# Reading a minibinder interface, one mutation at a time

The target is the HIT domain-containing protein from Blastocystis sp. subtype 1.

Target sequence: MMHPGCAVRAMATGESTLFEKIANKSIPSKLLFEDDVCCAFYDVHPCAPVHFLVVPKKCENLTQLRYMRDDQEALVGHLMHVASKLAIREGLGDGYRIVVNDGKDALQSVFHLHIHVIGGKKCGWPPI

Starting minibinder: GPLGVDPRLIPVGDSPEAFLAALRARVEQYQRALRRARTKAEREEVYAVFKAWLDRVDEEARRRRPDWPEAVLGEGIYEARYIVAQLLRELQ

This is the structural model for those sequences.
């Protein structure tokens, strides 16, 4: 059974997501990182001096974090670990913020799970 | 026009699929304009025109069809921006 989030994108266009196109090199992109299951690249609208995304190569049911299955805990943990290692490599040893947007109120616009890593300046509080 | 791109906004009708197809066709015009540009300054100008145009397209579509799903409109606009921005980076 197709997950409701997966069905929305597939029914609307029948195409791979933008991040799948980046991951399979259908759209040329300079990747910060790539392994068998994920990749990372800079956001084209950065909100801080360092702003990149870590994404699974395949979207499948992961259109939103809320649709994560129990058998995907290792994958999502890996994405978080990659994010943390890349943050250090990108010079964010003094701190960074990780954001995952889920749904309308979070202003999610690409329905393919992506972890924002944001840093290179002192962040504000509260977060909004 | 002088850059070989259509300066008009994309008509916003009843079909988000038709809108996105028209958007893709315009993105191709900007990609060709970037590839034709002979200097860094010319490529930066093409990108500035694209960015201003895309922002207006996004604003108009959201104004005319606030009912269109973000998974369709928002992702389409983000994809258009990503493709052209990435091509600019590769050419420089």
């Amino acid at each position: 059974m197709m997950h409701p989030g997966c069905a929305v994108r597939a029914m609307a266009t029948g195409e791979s997501t933008l991040f799948e196109k980046i991951a399979n090199k259908s759209i040329p992109s300079k990747l910060l990182f790539e392994d068998d299951v994920c990749c990372a690249f800079y956001d084209v609208h950065p909100c801080a001096p360092v702003h990149f995304l870590v994404v699974p190569k395949k979207c499948e049911n992961l259109t939103q974090l809320r649709y994560m299955r129990d058998d995907q805990e290792a994958l999502v943990g890996h994405l978080m670990h990659v994010a943390s290692k890349l943050a250090i490599r990108e010079g964010l040893g003094d701190g960074y913020r990780i954001v995952v947007n889920d749904g309308k109120d979070a202003l999610q616009s690409v329905f393919h799970l992506h972890i924002h890593v944001i840093g290179g300046k002192k962040c504000g509080w509260p977060p909004i | 026009g002088p850059l070989g791109v259509d300066p008009r906004l994309i008509p916003v009708g009843d079909s988000p699929e038709a809108f996105l197809a028209a958007l893709r066709a315009r993105v191709e015009q900007y990609q060709r304009a970037l590839r034709r540009a002979r200097t860094k300054a010319e490529r930066e100008e093409v990108y500035a025109v694209f960015k201003a145009w895309l922002d207006r397209v996004d604003e108009e579509a959201r104004r005319r069809r606030p009912d269109w799903p973000e998974a369709v409109l928002g992702e389409g606009i983000y994809e258009a921006r990503y493709i052209v921005a990435q091509l600019l980076r590769e050419l420089q």

Nothing here has been tested at the bench, so all structures and binding effects are model predictions.

## 1. What does Gln86Phe do?

Gln86, in the binder's third helix, rests against the target's Ser29. With phenylalanine there, predicted affinity rises, and this candidate becomes the working design.

The ring lies along the target's Pro28, Ser29 and Lys30, and the binder's Tyr82 moves its hydrogen bond from Ser29 to the Pro28 backbone. A broad, flat side chain probably covers this loop better than a flexible amide.

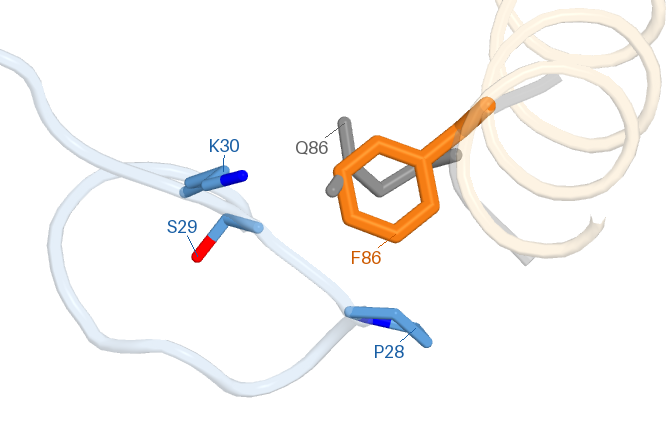
Gln86Phe beside the target's Pro28, Ser29 and Lys30, with the old side chain gray, the new one orange and target residues blue. Throughout, dashed lines are the polar contacts of just the one model drawn; the discussion ignores those that don't recur across predictions.

## 2. How does Leu87Ala fare?

The binder's next residue, Leu87, has no lasting contact with the target. Trimming it to alanine leaves the ranking about level, and the working design keeps leucine.

Alanine makes no contact either, though the binder's Glu75 gains a salt bridge to the target's Arg9. Leucine's bulk seems to matter little here.

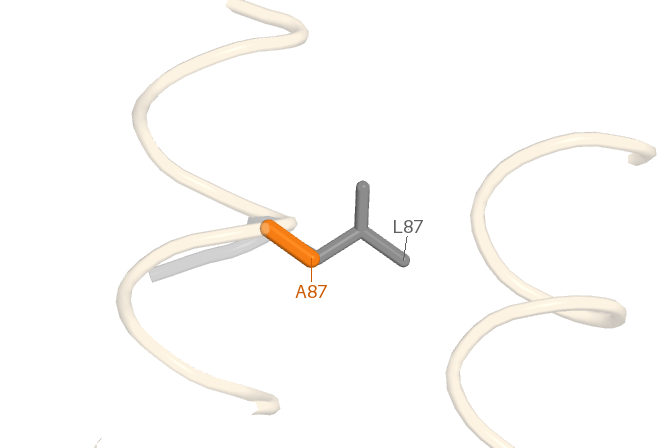
Leu87Ala, with no target residue near enough to show.

## 3. What happens with Glu70Val?

Glu70, early in the binder's third helix, leans on the target's Ser109 and Phe111. The valine candidate ranks lower.

Valine loses both contacts, and the binder's Val72 leaves the target's Ala12, although the Glu75 bridge to Arg9 appears again. A short, branched, uncharged side chain may be a poor fit beside this loop.

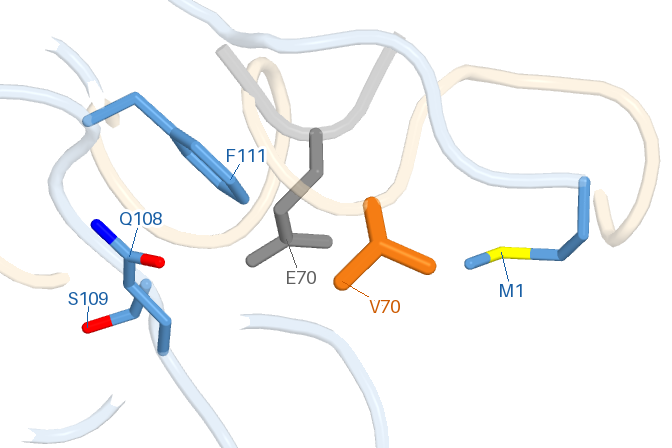
Glu70Val with the target's Gln108, Ser109 and Phe111.

## 4. What follows from Gln31Glu?

Gln31 sits in the binder's first helix, clear of the target. Swapping its amide for an acid has a negative predicted effect.

Glu31 also stays clear, while the binder's Val72 and Glu75 lose their side-chain packing with the target's Ala12 and Leu18, respectively. Any influence is presumably indirect, and the contacts do not reveal its route.

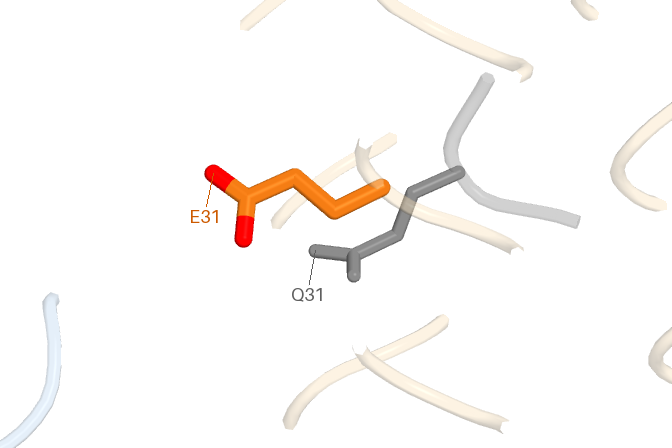
Gln31Glu, with no target residue in range.

## 5. Where does Tyr82Gln lead?

The binder's Tyr82 nestles among the target's Leu18, Ile22, Ile27 and Val44 and hydrogen-bonds to the Pro28 backbone. With glutamine in its place, predicted affinity falls sharply.

The model can no longer place the binder reliably, so new contacts cannot be read. Tyrosine probably acts as an anchor, offering a ring to the greasy side chains and a hydroxyl to the backbone. Glutamine can form hydrogen bonds but lacks that nonpolar surface.

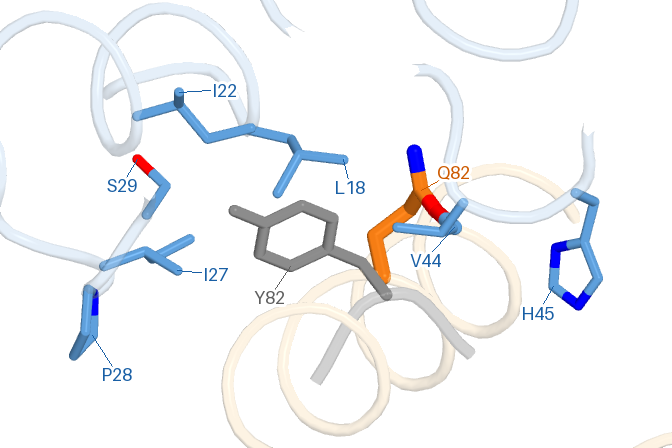
Tyr82Gln with the target's Leu18, Ile22, Ile27, Pro28 and Val44.

## 6. What comes of Arg81Gln?

Arg81 of the binder lies against the target's His45. The glutamine candidate scores about even with the working design and is not adopted.

Gln81 hydrogen-bonds to the same histidine. One polar side chain apparently stands in for another, which suggests that the positive charge is dispensable.

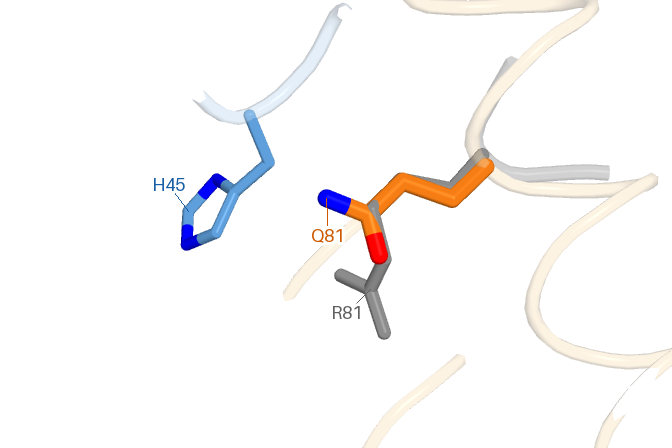
Arg81Gln next to the target's His45.

## 7. What does Glu70Asp change?

This mutation shortens the binder's Glu70, which touches the target's Ser109 and Phe111, by one carbon. Predicted affinity holds roughly steady, and glutamate stays.

Aspartate retains Phe111 but not Ser109, and the binder's Glu75 pairs with the target's Arg9. Set beside valine, this suggests that keeping an acid matters more than keeping the full length.

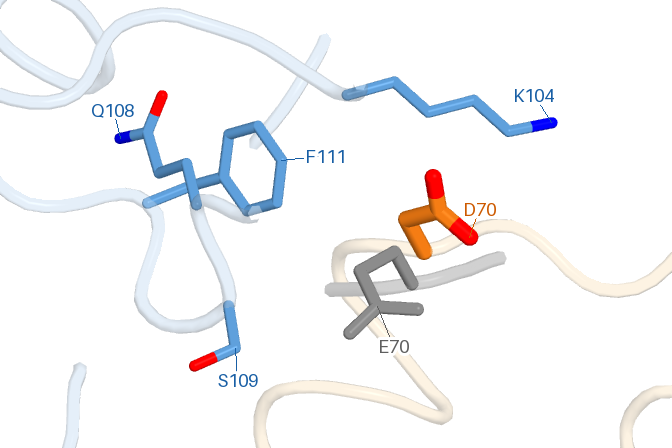
Glu70Asp with the target's Lys104, Gln108, Ser109 and Phe111.

## 8. How does Ala71Glu compare?

The binder's Ala71 also touches the target's Phe111. Introducing glutamate has an essentially neutral predicted effect, so the working design is unchanged.

Glu71 keeps that contact and reaches the target's Gly5. Farther along, the binder's Arg89 meets the target's Val44 and hydrogen-bonds to the Asp43 backbone. There appears to be room for a longer side chain, but extra contacts need not improve the ranking.

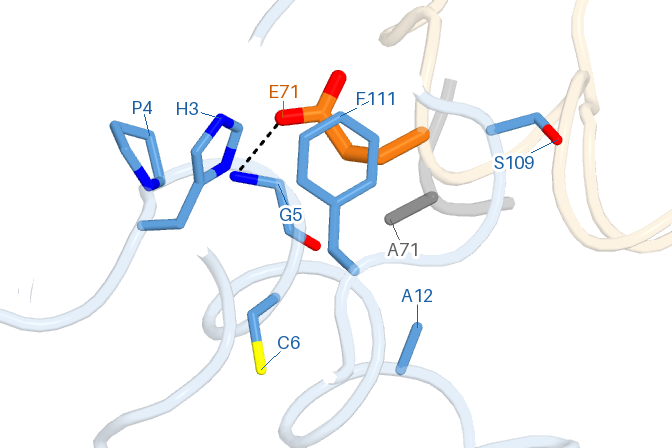
Ala71Glu with the target's Gly5, Ala12 and Phe111.

## 9. What is the effect of Glu75Arg?

The binder's Glu75 hydrogen-bonds to the backbone of the target's Leu18 and nestles against Leu18 and Val110. Reversing its charge with arginine gives a candidate that scores below the working design.

Arg75 turns to the target's Thr13 and Glu15, hydrogen-bonding to both and forming a salt bridge with Glu15. The whole binder shifts, and its Glu70 and Val72 lose the target's Phe111 and Ala12. Glutamate can accept a hydrogen bond from a backbone NH, whereas arginine's side chain is a donor, which may explain the move.

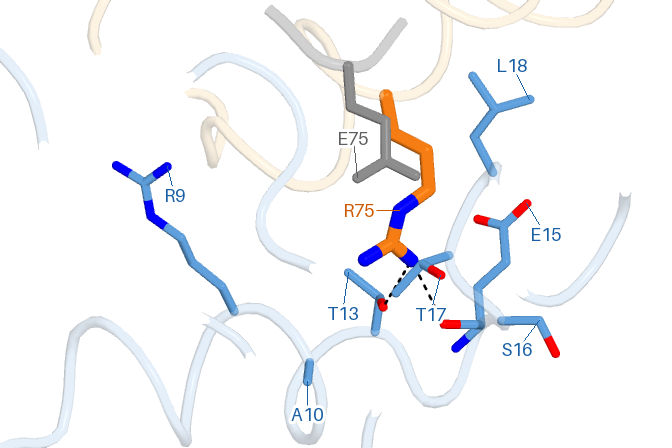
Glu75Arg with the target's Thr13, Glu15 and Leu18.

## 10. How does Glu75Gly turn out?

Glycine removes the binder side chain that meets the target's Leu18 and Val110. Predicted affinity falls.

Gly75 makes only a backbone-to-backbone hydrogen bond with the target's Ser109, and new links from the binder's Arg89 to the target's Asp43 and Val44 do not compensate. Glycine probably leaves a gap, and it also tends to loosen helices.

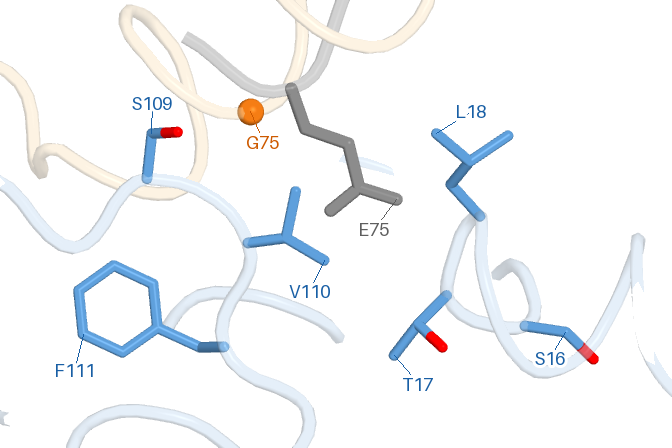
Glu75Gly with the target's Leu18, Ser109 and Val110.

## 11. What about Glu75Lys?

Here lysine replaces the binder's glutamate at the target's Leu18 and Val110. The candidate ranks far lower.

No dependable binding arrangement emerges. Like arginine, lysine is long, positive and unable to accept a hydrogen bond with its side chain, so the site may disfavor that combination. Why lysine does so much worse is unresolved.

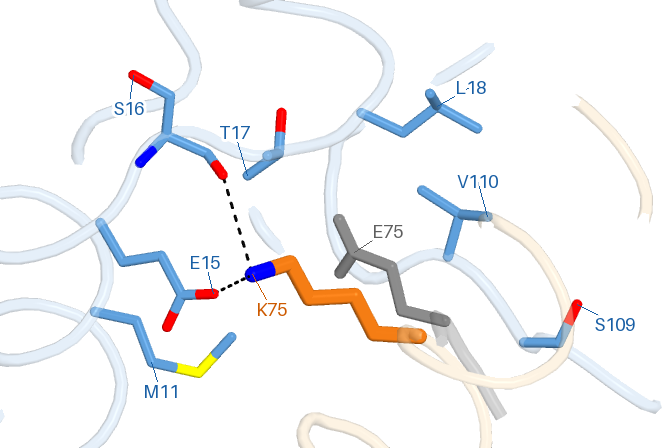
Glu75Lys with the target's Leu18, Ser109 and Val110.

## 12. Where does Glu75Asn land?

Asparagine puts a shorter, neutral amide where the binder's Glu75 meets the target's Leu18 and Val110. The ranking hardly moves, and the working design retains glutamate.

Asn75 hydrogen-bonds to the target's Phe111 backbone, while its own backbone bonds to that of Ser109. The binder's Glu79 gains packing with the target's Lys21 and Ile27, though Tyr82 loses its bond to the target's Pro28. Neither the negative charge nor the Leu18 bond seems essential, provided a compact polar group finds another backbone partner.

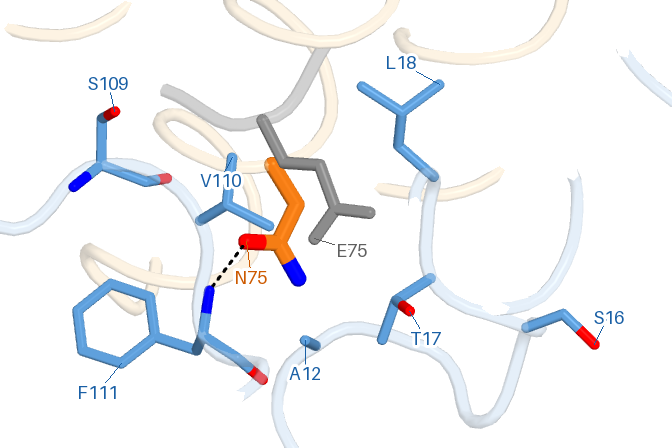
Glu75Asn with the target's Leu18, Ser109 and Phe111.

## 13. What results from Glu70Ile?

The binder's Glu70, against the target's Ser109 and Phe111, now becomes isoleucine. The predicted effect is negative.

Ile70 touches the target's Lys104 and Phe111, and the binder's Glu90 gains a salt bridge to the target's Lys30. Touching Phe111 is evidently not enough. Both acids outrank both nonpolar residues here, perhaps because of charge, or because valine and isoleucine branch close to the backbone.

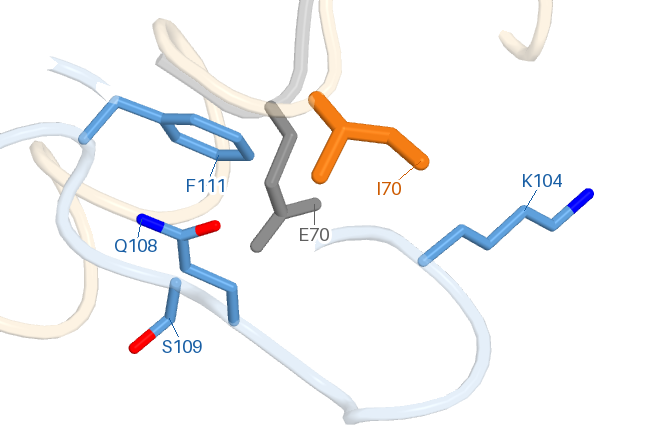
Glu70Ile with the target's Lys104, Ser109 and Phe111.

## 14. How does Glu90Leu play out?

Glu90, near the binder's C-terminus, has no persistent partner on the target in the working design. The leucine candidate ranks lower.

Leu90 finds no partner either, and the binder's Glu75 loses its packing with the target's Leu18. The acid may offer a loose attraction to the target's nearby Lys30, but the contacts do not settle this.

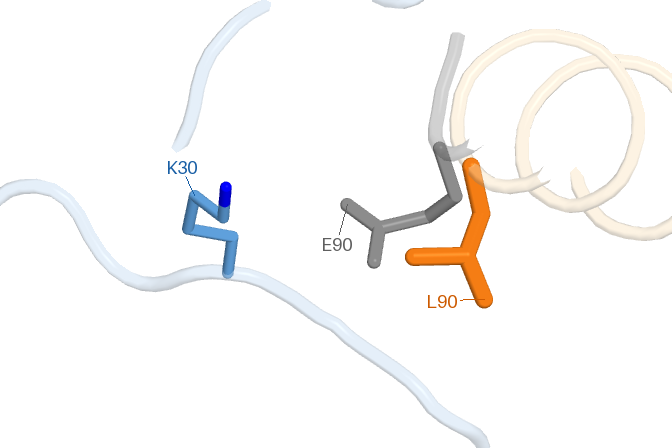
Glu90Leu near the target's Lys30.

## 15. What does Ala85Val do?

The binder's Ala85 presents its methyl group to the target's Val44. With valine, predicted affinity rises substantially, and this candidate becomes the working design.

Val85 touches the same residue, and the binder's Tyr78 and Arg81 now close in on Val44 too. Its Arg89 hydrogen-bonds to the target's Asp43 backbone, while its Glu79 gives up a salt bridge to the target's Lys21. The added methyl groups probably fill spare space and tighten the nonpolar cluster around Val44.

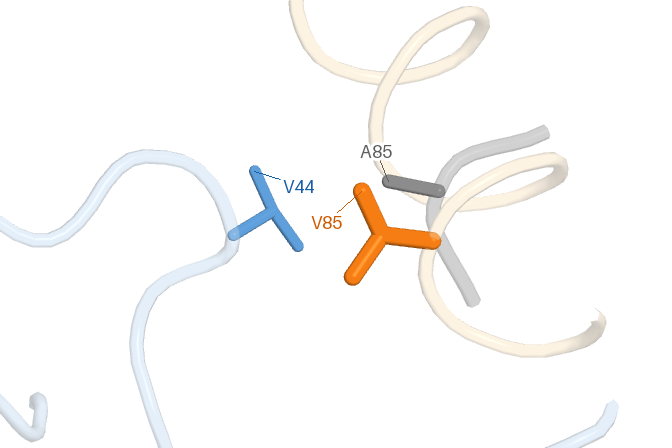
Ala85Val against the target's Val44.

## 16. How does Asp67Glu fare?

Asp67 lies in the binder loop before the third helix, without sustained target contact. Lengthened to glutamate, it gives a candidate that scores below the new working design.

Glu67 does not engage the target either, so the contacts offer no explanation. Aspartate often stabilizes turns, which might matter here.

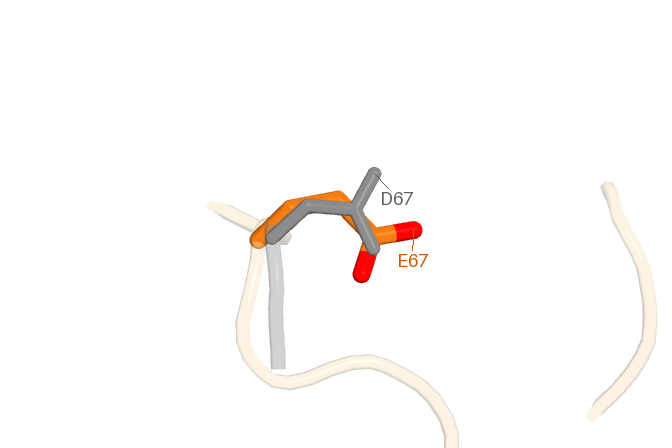
Asp67Glu, with no target residue close enough to draw.

## 17. What happens with Leu88Tyr?

Leu88 belongs to the binder's third helix but does not engage the target. With tyrosine, predicted affinity falls.

The ring makes no lasting contact. The binder's Arg89 loses its bond to the target's Asp43 backbone, despite gains elsewhere, including the restored salt bridge from Glu79 to the target's Lys21. The bulkier residue may subtly alter how the helix sits.

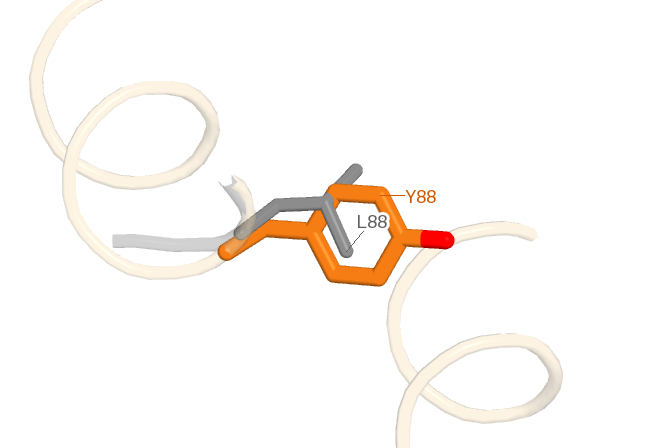
Leu88Tyr, with no target residue nearby to display.

## 18. What comes of Phe86Met?

The binder's Phe86 covers the target's Pro28 and Ser29 in the working design. Substituting methionine has a negative predicted effect.

Met86 touches only Ser29, as the original glutamine did, and the binder's Arg89 loses its bond to the target's Asp43. Greasiness alone seems insufficient, and a flat ring against proline is the likelier advantage.

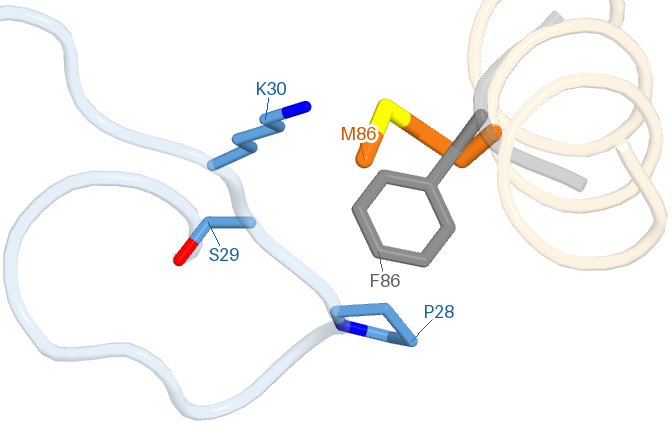
Phe86Met beside the target's Pro28, Ser29 and Lys30.

## What does this target want from a binder?

The best design carries Gln86Phe and Ala85Val. It ranks far higher than the starting minibinder, with a confidently predicted interface.

Final sequence: GPLGVDPRLIPVGDSPEAFLAALRARVEQYQRALRRARTKAEREEVYAVFKAWLDRVDEEARRRRPDWPEAVLGEGIYEARYIVVFLLRELQ

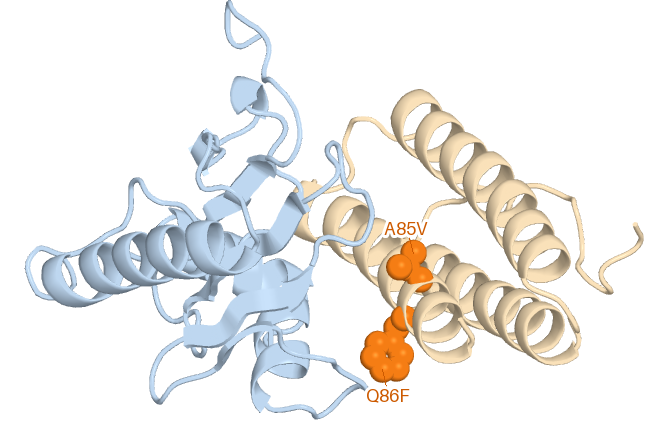
The final complex, with the target pale blue, the binder pale orange and the mutated side chains as orange spheres.

The predictions favor a single binder helix carrying the interface, with a closely fitted nonpolar center. They favor tyrosine at position 82 among the target's Ile22, Ile27 and Val44, valine at 85 against Val44, and an aromatic ring at 86 over Pro28 and Ser29. The binder's Tyr78, never varied, extends this patch to the target's Leu18, Phe19 and Val110 and hydrogen-bonds to Asp43.

Around that center, the predictions lean polar: an acid at binder position 70, glutamate or asparagine at 75 to bond with the target's backbone, and arginine or glutamine at 81 beside the target's His45. Position 71 accepts alanine or glutamate.

They argue most strongly against glutamine at 82 and lysine at 75, and also against arginine or glycine at 75, branched nonpolar residues at 70 and methionine at 86. Positions without direct contact deserve care too, since the mutations at 31, 67, 88 and 90 all lower predicted affinity.